# Fitting an antibody to ribosomal protein L32

The surface this antibody covers combines a hydrophobic patch, several acidic side chains and the exposed backbone of a loop and the C-terminal tail. It belongs to 50S ribosomal protein L32 from Verrucomicrobiae.

Target sequence: MATTQERNQNRSRPTKSNSERRKRQAVHRKRLVALGMDEAVVALMSSKDVRDKLKRPAKVAKEFADKK

Starting antibody Fv: VH: EVQLQQSGAELVKPGASVKLSCKASGYSFIYRAIHWVKQRPGQGLEWIGLIVPYNDTPYYNEKFKTRATLTVDKSSSTAYMQLSSLTSEDSAVYYCARPGVGPIPRLFAVWGTGTTVTVSS VL: QIVLTQSPALMAASPGEKVTITCSVSSSSSDSRFHWYQQKSETSPKPWIYGASNLVSGVPIRFSGSGSGTSYSLTISSLEAEDAATYYCQQSGVRTTTFGGGTKLEIK

Here is the predicted structure of the unmutated complex.
């Protein structure tokens, strides 16, 4: 008696659209602003610079605090 | 601790230009915009524009775009506003201002003391 | 072009009275932020109320702010002599900002 296995065929997901990439970048930029960066500055930063800053969030928060 | 020190009063003739300065201290200068605000005697606040020192990028109120020029000198932590083709309508106090830190977006938390410009014949 | 209209432009009230100042905004979006400033003569404006309703540290609790979208108000529950000033509303986006024309509040 042969057992037939039925595979659950999940379709390949398409690669993420440009819209989805922009949404993720917007989330990253909002995180930098929440850490204390000026929105006007963050809007002009490259995607790479934004990701690089987010690798060190405690450093970012300290760097952008006002001096007492 | 955080301060915006503005240049002294200016007396200038119509048609001339003036360049006002705003020296920042107590924070990382390149990572916050400097805004400029005009106030005529006995009148309200009027936004001129902002400059982002990070890459020298200005944004202007359309009303001022043809006559105002915003610049920075990163080495001295100083923002400048140049205003050209002056008329009596330009007689005002000019403030620089900076947004605050933390989750309070776009609140002008720190203001300079203002520079009075008088345009007279 | 965003326009902020404050009302009234000028008012006088007696100590102890309730004062309400309004600001209407020609258009608003979810990215807009709304603030109030106090200015006394010969001085720079001071931040007063942020995000429409939050008092800046040191602002007396007799002040309150309310509103959303295109309609905002600042209220003083019981006027004090020291509250004589001009009050400005502000709406800002990331790269632009607009102030209202101001409300000058005088003590009778």
């Amino acid at each position: 008696m042969a057992t037939t296995q039925e595979r659950n065929q999940n379709r390949s997901r398409p690669t993420k659209s440009n819209s989805e990439r922009r949404k993720r970048q917007a989330v990253h930029r909002k995180r930098l602003v929440a850490l204390g960066m000026d929105e006007a500055v963050v809007a002009l930063m490259s995607s790479k610079d934004v990701r690089d800053k987010l690798k060190r969030p405690a450093k970012v928060a300290k760097e952008f605090a006002d001096k007492k | 601790e955080v301060q915006l020190q503005q240049s002294g009063a200016e007396l200038v003739k119509p048609g001339a230009s003036v360049k006002l300065s705003c020296k920042a201290s107590g924070y990382s200068f390149i990572y916050r915009a400097i805004h400029w605000v005009k106030q005529r005697p006995g009148q309200g606040l009027e936004w001129i524009g902002l400059i982002v020192p990070y890459n020298d990028t200005p944004y202007y109120n359309e009303k001022f775009k043809t006559r105002a020029t915003l610049t920075v000198d990163k080495s001295s932590s100083t923002a400048y506003m140049q205003l050209s083709s002056l008329t009596s309508e330009d007689s005002a106090v000019y403030y620089c201002a900076r947004p605050g830190v933390g989750p309070i977006p776009r609140l002008f938390a720190v203001w300079g003391t203002g520079t009075t410009v008088t345009v007279s014949s | 072009q965003i326009v902020l209209t404050q009302s009234p432009a000028l008012m006088a009230a007696s100590p102890g009275e309730k004062v309400t100042i309004t600001c209407s905004v020609s258009s608003s979006s979810s990215d807009s932020r709304f603030h109030w400033y106090q200015q006394k003569s010969e001085t720079s404006p001071k931040p007063w109320i942020y995000g429409a309703s939050n008092l800046v540290s040191g602002v007396p609790i007799r002040f309150s702010g309310s509103g959303s979208g295109t309609s905002y108000s600042l209220t003083i529950s019981s006027l004090e002599a020291e509250d004589a000033a001009t009050y400005y509303c502000q709406q800002s986006g990331v790269r632009t900002t607009t102030f209202g024309g101001g409300t000058k509040l005088e003590i009778k």

All structures and effects here are computed, by comparing predicted interfaces, rather than measured. Antibody residues are marked VH or VL and numbered sequentially along each chain; unmarked residues are the target's. Each mutant is built on, and compared with, the best so far: the working design.

## VH loops around Asp38

VH Tyr31 rests against Met37 and Phe64, the VH Ala33 backbone hydrogen-bonds to Asp38, and VH Val101 grazes Phe64 and Asp66. Do asparagine, lysine and phenylalanine in their respective places damage binding?

They do; predicted binding suffers. No reliable pose emerges, so contacts cannot show which mutation is responsible.

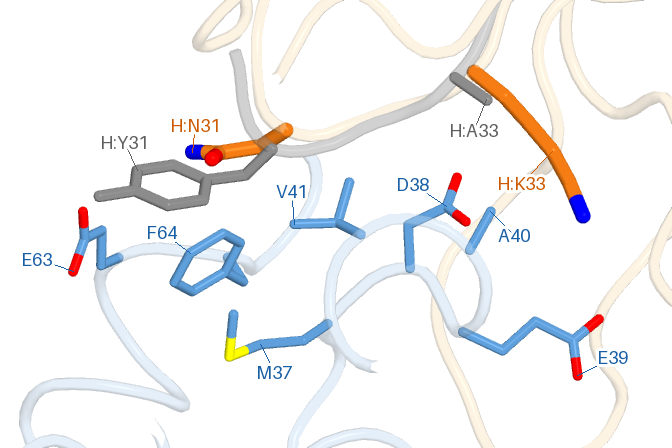
Asparagine at VH 31 and lysine at VH 33 near Met37, Asp38 and Phe64, with old side chains gray, new ones orange and target residues blue. Dashes in these pictures mark polar contacts in a single prediction; the text follows the consensus of the predictions, so the two can differ.

Could glycine in place of VH Pro99, which brushes Asp38, weaken the interaction?

Unlikely; it is predicted to stay similar, and proline remains. Glycine also brushes Asp38, while VH Arg32 trades its hydrogen bonds to the target backbone for an Asp66 salt bridge, perhaps an even exchange.

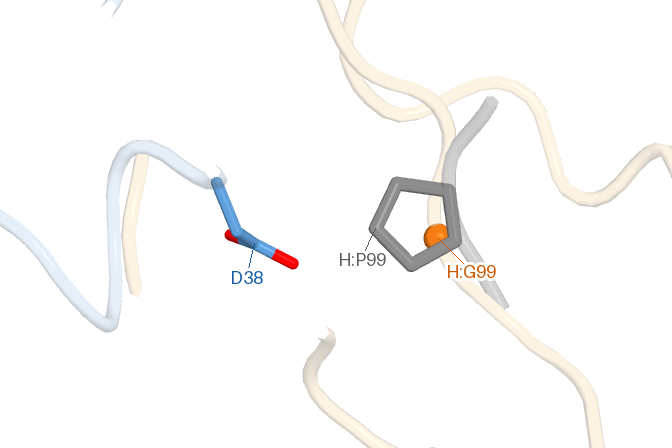
Glycine at VH 99 beside Asp38.

VH Tyr31 lies on Met37 and Phe64, VH Tyr54 covers Val41 and Met45 and hydrogen-bonds to Asp49, and VH Gly102 skims Val33 and Gly36. Are proline, isoleucine and asparagine, respectively, worth putting in their places?

Probably not; predicted binding falls sharply. The pose is uncertain, though losing both aromatic rings is a plausible cause.

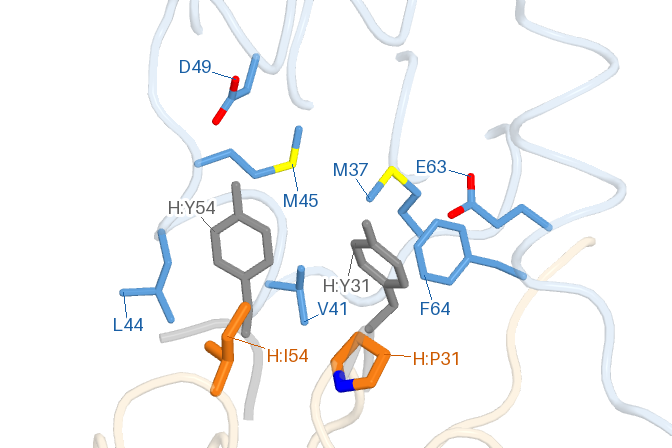
Proline at VH 31 and isoleucine at VH 54 near Met37, Val41, Asp49 and Phe64.

## The CDR3 loops around Glu39

What would you expect from leucine in place of VL Val94, which leans on Glu39?

Probably nothing; computed binding holds, and valine stays. Leucine meets the same residue, so its extra carbon apparently adds little.

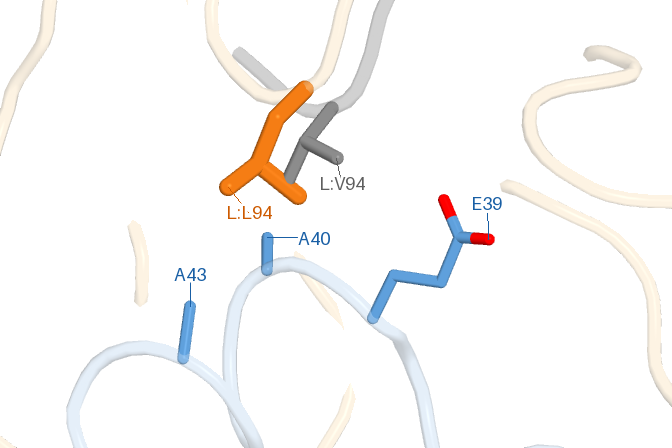
Leucine at VL 94 near Glu39, Ala40 and Ala43.

VH Val101 grazes Phe64 and Asp66, VH Pro105 grazes Glu39, and VL Val94 rests on Glu39. True or false: isoleucine in place of both valines, with serine in place of the proline, strengthens binding.

False; predicted binding weakens. VH Ile101 reaches Gly36, VH Ser105 hydrogen-bonds to Glu39, and VL Ile94 adds Ala40, but contacts elsewhere go, including the VH Arg32 bond to Gly36. Removing a rigid proline may loosen the loop, although this mutant cannot isolate that effect.

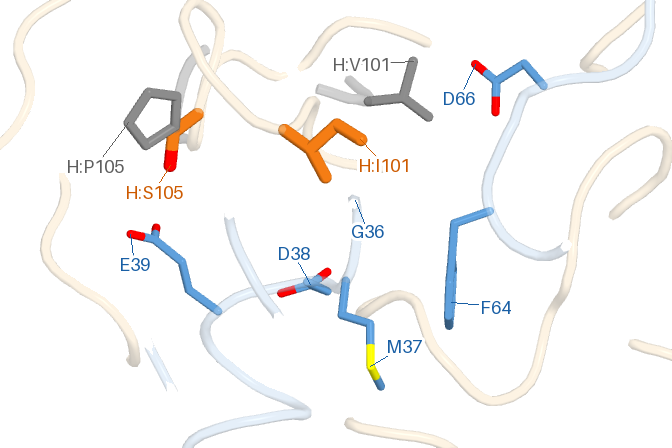
Isoleucine at VH 101 and serine at VH 105 near Gly36, Glu39 and Asp66.

## CDR-H1 and the surrounding interface

VH Ser28 hydrogen-bonds to the Glu63 backbone. Does alanine in its place damage binding?

It doesn't; predicted binding improves, and this becomes the working design. Alanine only skims Glu63, but VH Tyr31 now lies against that residue and hydrogen-bonds to it. Giving up the serine's bond may let the tyrosine settle more favorably.

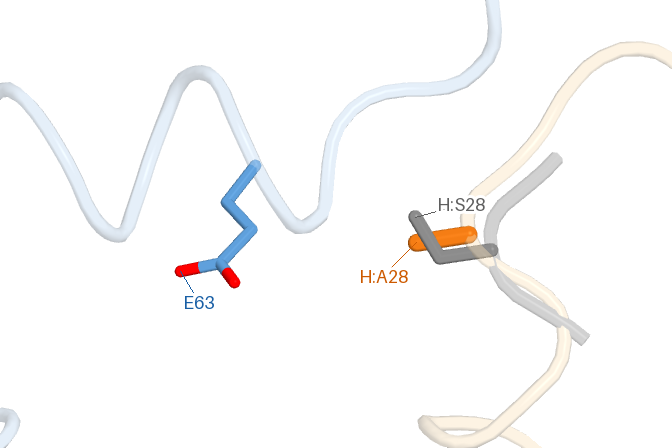
Alanine at VH 28 beside Glu63.

VH Tyr31 now nestles among Met37, Lys53, Glu63 and Phe64, hydrogen-bonding to Lys53, Glu63 and, backbone to backbone, Asp38. VH Tyr54 meets Val41, Met45 and Asp49, and VH Arg106 forms a salt bridge with Glu39. Could lysine, phenylalanine and threonine in their respective places weaken the interaction?

Yes, the predicted loss is large. The pose shifts: VH Lys31 pairs with Asp66, VH Phe54 spreads toward Met37 and Phe64 without bonding to Asp49, and VH Thr106 finds no lasting partner. The new contacts apparently cannot replace the old network.

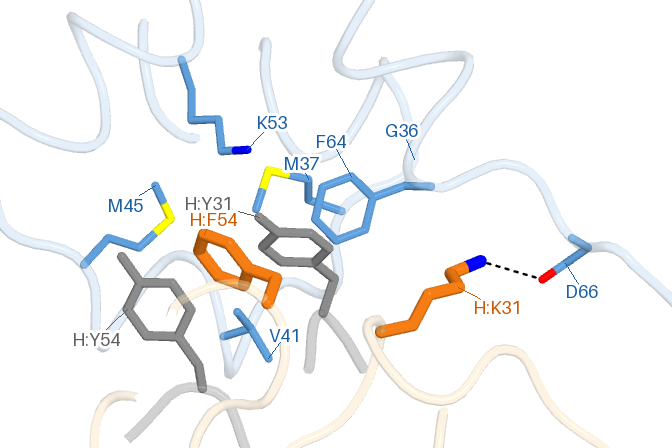
Lysine at VH 31 and phenylalanine at VH 54 near Met37, Met45, Phe64 and Asp66.

VH Arg32 bonds to the Gly36 and Phe64 backbones and touches Asp38. VH Val101 skims Gly36, Phe64 and Asp66, while VL Arg95 hardly reaches Ala43 and Leu44. Are glutamine, isoleucine and phenylalanine, respectively, worth putting in their places?

Probably, yes. A gain is predicted, and all three carry forward. VH Gln32 keeps the Gly36 bond, VH Ile101 presses on Gly36 and Asp66, and VL Phe95 covers Ala40, Ala43 and Leu44, a nonpolar patch that should suit a ring better than a charge. Salt bridges also form from VH Arg106 to Asp38 and VL Arg33 to Glu39. This mutant alone cannot apportion the credit.

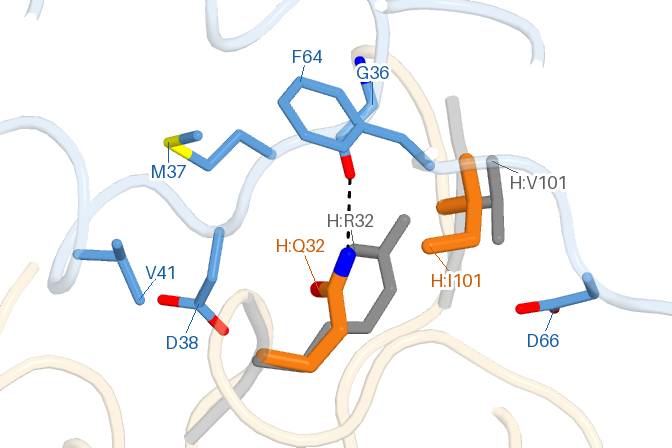
Glutamine at VH 32 and isoleucine at VH 101 near Gly36, Asp38 and Asp66.

VH Tyr31 holds its network around Met37, Lys53 and Glu63, VH Tyr59 brushes Leu44, and VL Arg33 pairs with Glu39. What would you expect from proline in place of the first and lysine in place of the other two?

Much weaker binding is predicted. Proline keeps Met37, Phe64 and the Asp38 backbone bond but loses Lys53 and Glu63. VH Lys59 still brushes Leu44, and VL Lys33 lets go of Glu39. The missing polar contacts probably contribute.

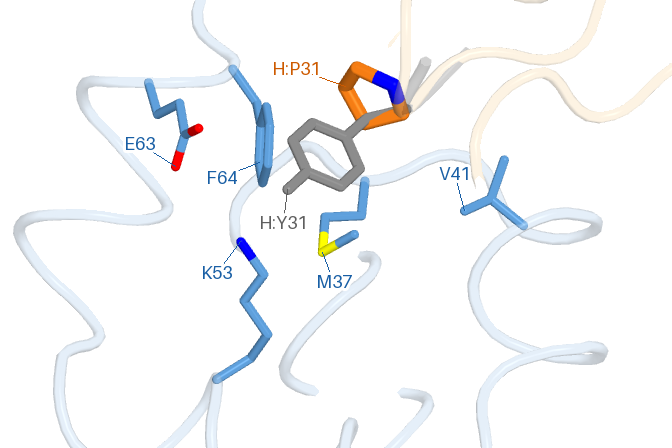
Proline at VH 31 near Met37, Lys53, Glu63 and Phe64.

VH Gln32 bonds to Gly36, VH Arg98 forms a salt bridge with Asp66, and VL Phe95 covers Ala40, Ala43 and Leu44. True or false: asparagine, phenylalanine and tyrosine in their respective places strengthen binding.

False; predicted binding gets far weaker. Removing the charge facing Asp66 may be costly, but without a dependable pose the cause stays open.

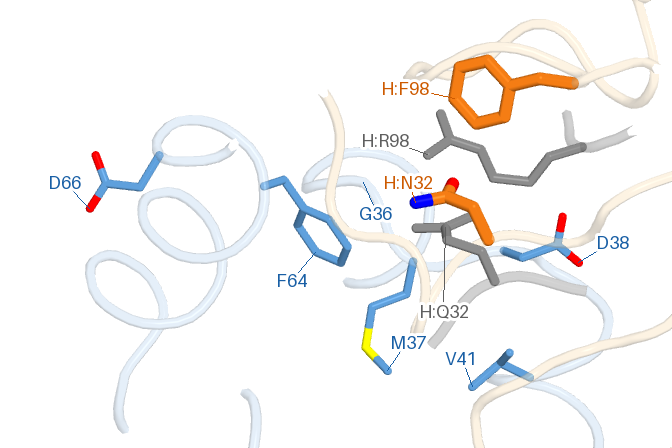
Asparagine at VH 32 and phenylalanine at VH 98 near Gly36, Asp38 and Asp66.

## The Gly36 to Ala40 stretch and the rim

Does isoleucine in place of VL Val94, now against Glu39 and Ala40, damage binding?

It doesn't; modelled binding is stable, and the working design stands. Isoleucine touches the same residues. The bridges from VH Arg106 to Asp38 and VL Arg33 to Glu39 disappear, suggesting that they contribute little.

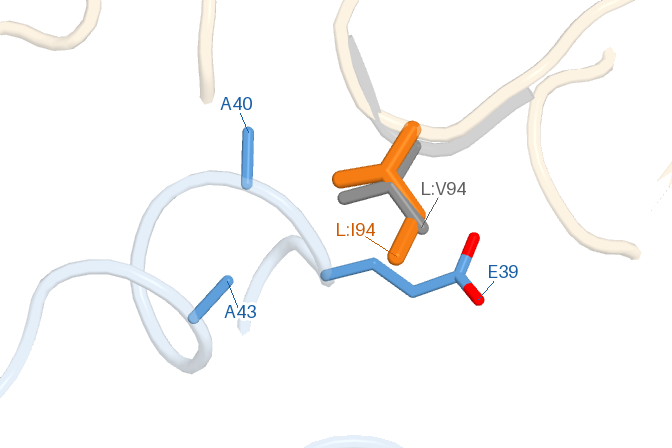
Isoleucine at VL 94 near Glu39, Ala40 and Ala43.

Could arginine in place of VH Gln32, which bonds to the Gly36 backbone, weaken the interaction?

Yes, a loss is predicted. Arginine contacts Asp38 and Phe64 and forms an Asp66 salt bridge, but VH Tyr31 loses its bonds to Asp38 and Lys53, and VH Gly26 its bond to Lys67. This lone reversal suggests that glutamine helps by accommodating its neighbors.

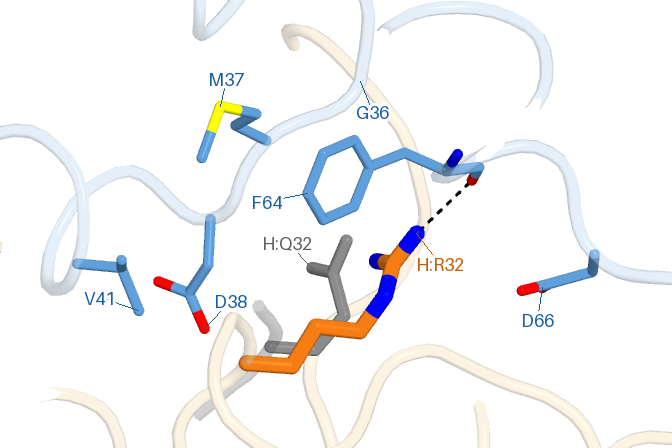
Arginine at VH 32 near Asp38, Phe64 and Asp66.

VH Phe108 has no lasting contact with the target. Is methionine in its place worthwhile?

Not for binding; no change is expected, and phenylalanine stays. Methionine does not engage the target either.

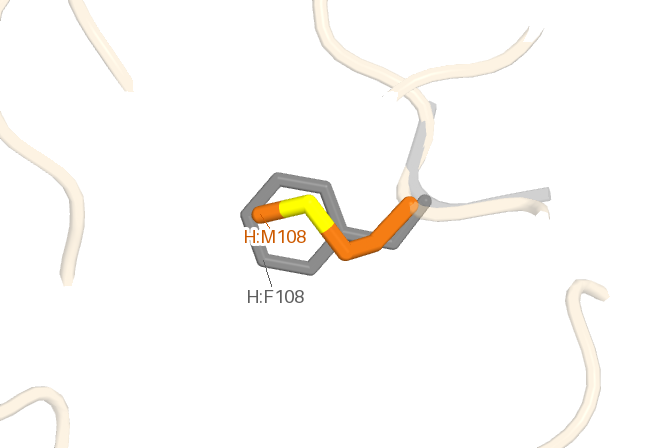
Methionine at VH 108, with no target residue close enough to draw.

What would isoleucine in place of VL Ser29, also without a steady target partner, do to binding?

Probably nothing; the prediction is level, so serine remains. The larger hydrophobic side chain seems to find nothing to cover.

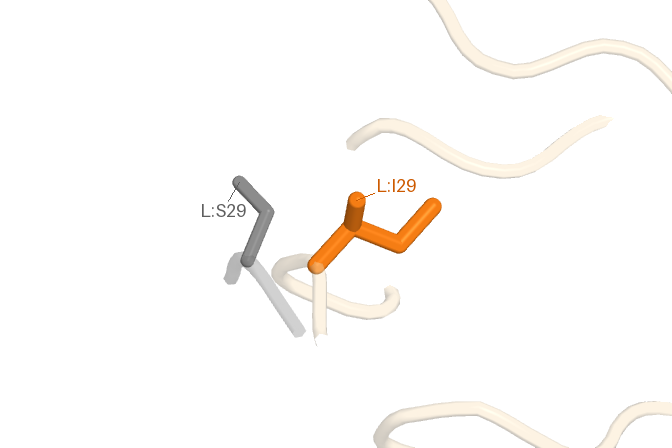
Isoleucine at VL 29, with no target residue near enough to show.

VH Pro99 brushes Asp38, VL Val94 meets Glu39 and Ala40, and VL Thr97 makes no stable target contact. True or false: arginine, isoleucine and serine in their respective places strengthen binding.

True; predicted binding improves, and all three join the working design. The contacts do not explain why: VH Arg99 and VL Ser97 have no steady target partner, and VL Ile94 touches what valine did. Since that isoleucine was neutral alone, the gain presumably involves the other mutations or the combination.

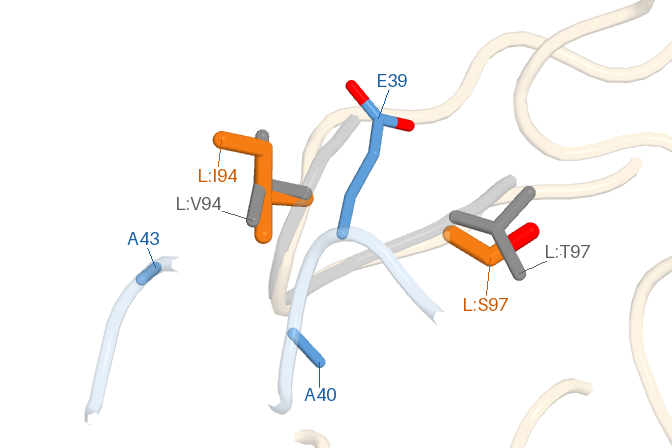
Isoleucine at VL 94 and serine at VL 97 near Glu39, Ala40 and Ala43.

## VH contacts from Asp38 to the tail

VH Tyr27 grazes Asp66, VH Tyr54 covers Val41 and Met45 while bonding to Asp49, and VH Gly102 skims Val33. Do histidine, arginine and leucine in their respective places damage binding?

They do; computed binding suffers. VH His27 bonds to the Glu63 backbone, VH Arg54 forms an Asp49 salt bridge but leaves Met45, and VH Leu102 finds no partner. Backbone bonds to Lys67 and Lys68 also vanish, and together these losses may outweigh the additions.

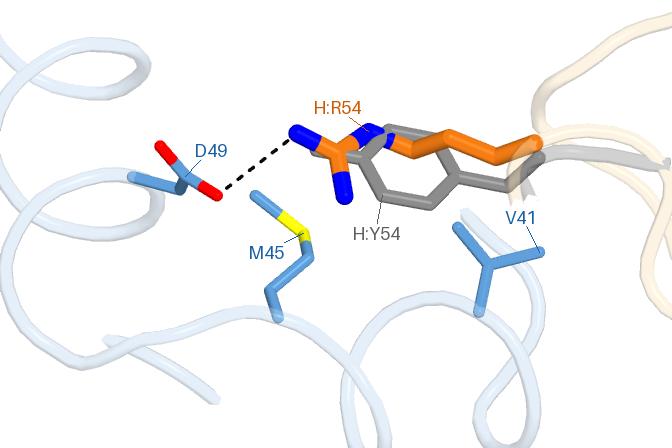
Arginine at VH 54 near Val41, Met45 and Asp49.

VH Gln32 now bonds to the backbones of both Gly36 and Asp38. Could arginine in its place weaken the interaction in this setting?

Yes, weaker binding is predicted. Arginine keeps the Gly36 bond but merely touches Asp38, while VH Tyr31 loses Met37 and its own Asp38 bond. The longer side chain again appears to disturb its neighbor.

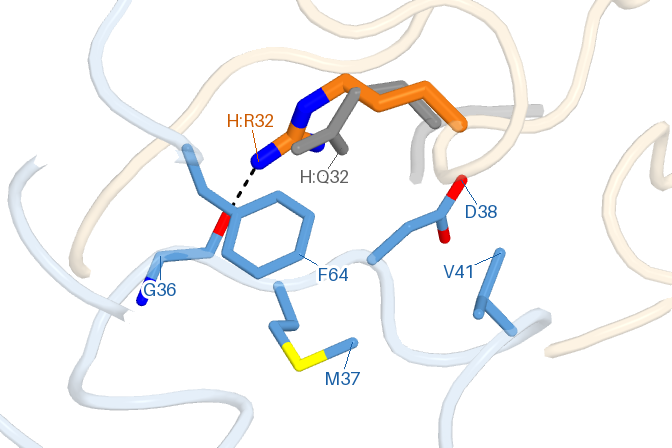
Arginine at VH 32 near Gly36, Met37 and Asp38.

Is arginine in place of VH Gln32, the partner of Gly36 and Asp38, worthwhile alongside alanine in place of VH Leu107 and aspartate in place of VL Ser30, neither of which steadily touches the target?

Probably not; binding is predicted to fall. Arginine holds only Gly36, the other two remain disengaged, and VH Tyr31 loses its bonds to Asp38 and Glu63, pointing to a similar disturbance.

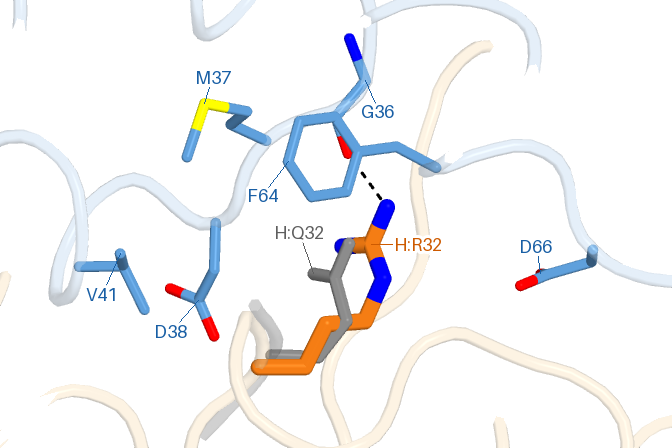
Arginine at VH 32 near Gly36, Asp38 and Asp66.

## The whole interface

The best design carries VH Ala28, VH Gln32, VH Arg99, VH Ile101, VL Ile94, VL Phe95 and VL Ser97. It is predicted to bind far better than the start, with a confidently modelled interface.

Final sequence: VH: EVQLQQSGAELVKPGASVKLSCKASGYAFIYQAIHWVKQRPGQGLEWIGLIVPYNDTPYYNEKFKTRATLTVDKSSSTAYMQLSSLTSEDSAVYYCARRGIGPIPRLFAVWGTGTTVTVSS VL: QIVLTQSPALMAASPGEKVTITCSVSSSSSDSRFHWYQQKSETSPKPWIYGASNLVSGVPIRFSGSGSGTSYSLTISSLEAEDAATYYCQQSGIFTSTFGGGTKLEIK

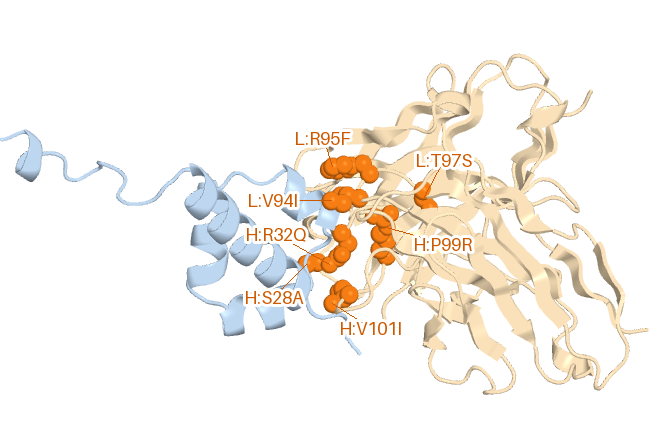
The final complex, with the target pale blue, the antibody pale orange and side chains that differ from the start as orange spheres.

The predictions favor tyrosine at VH 31, where it can lie on Met37 and Phe64 while hydrogen-bonding to Lys53 and Glu63. Every mutant replacing it fares worse, though each carries other mutations too. Single mutations support alanine over serine at VH 28 and glutamine over arginine at VH 32, apparently because both accommodate that tyrosine.

With less direct evidence, they favor tyrosine at VH 54 for Val41, Met45 and Asp49, a nonpolar ring at VL 95 over Ala40, Ala43 and Leu44, and arginines at VH 98 and VH 106 facing Asp66 and Glu39. Backbone hydrogen bonds to Gly36, Asp38 and the tail look worth preserving, while VL 94 accepts valine, leucine or isoleucine. The trade to avoid, on these predictions, is a new salt bridge bought at the cost of aromatic packing or backbone hydrogen bonds.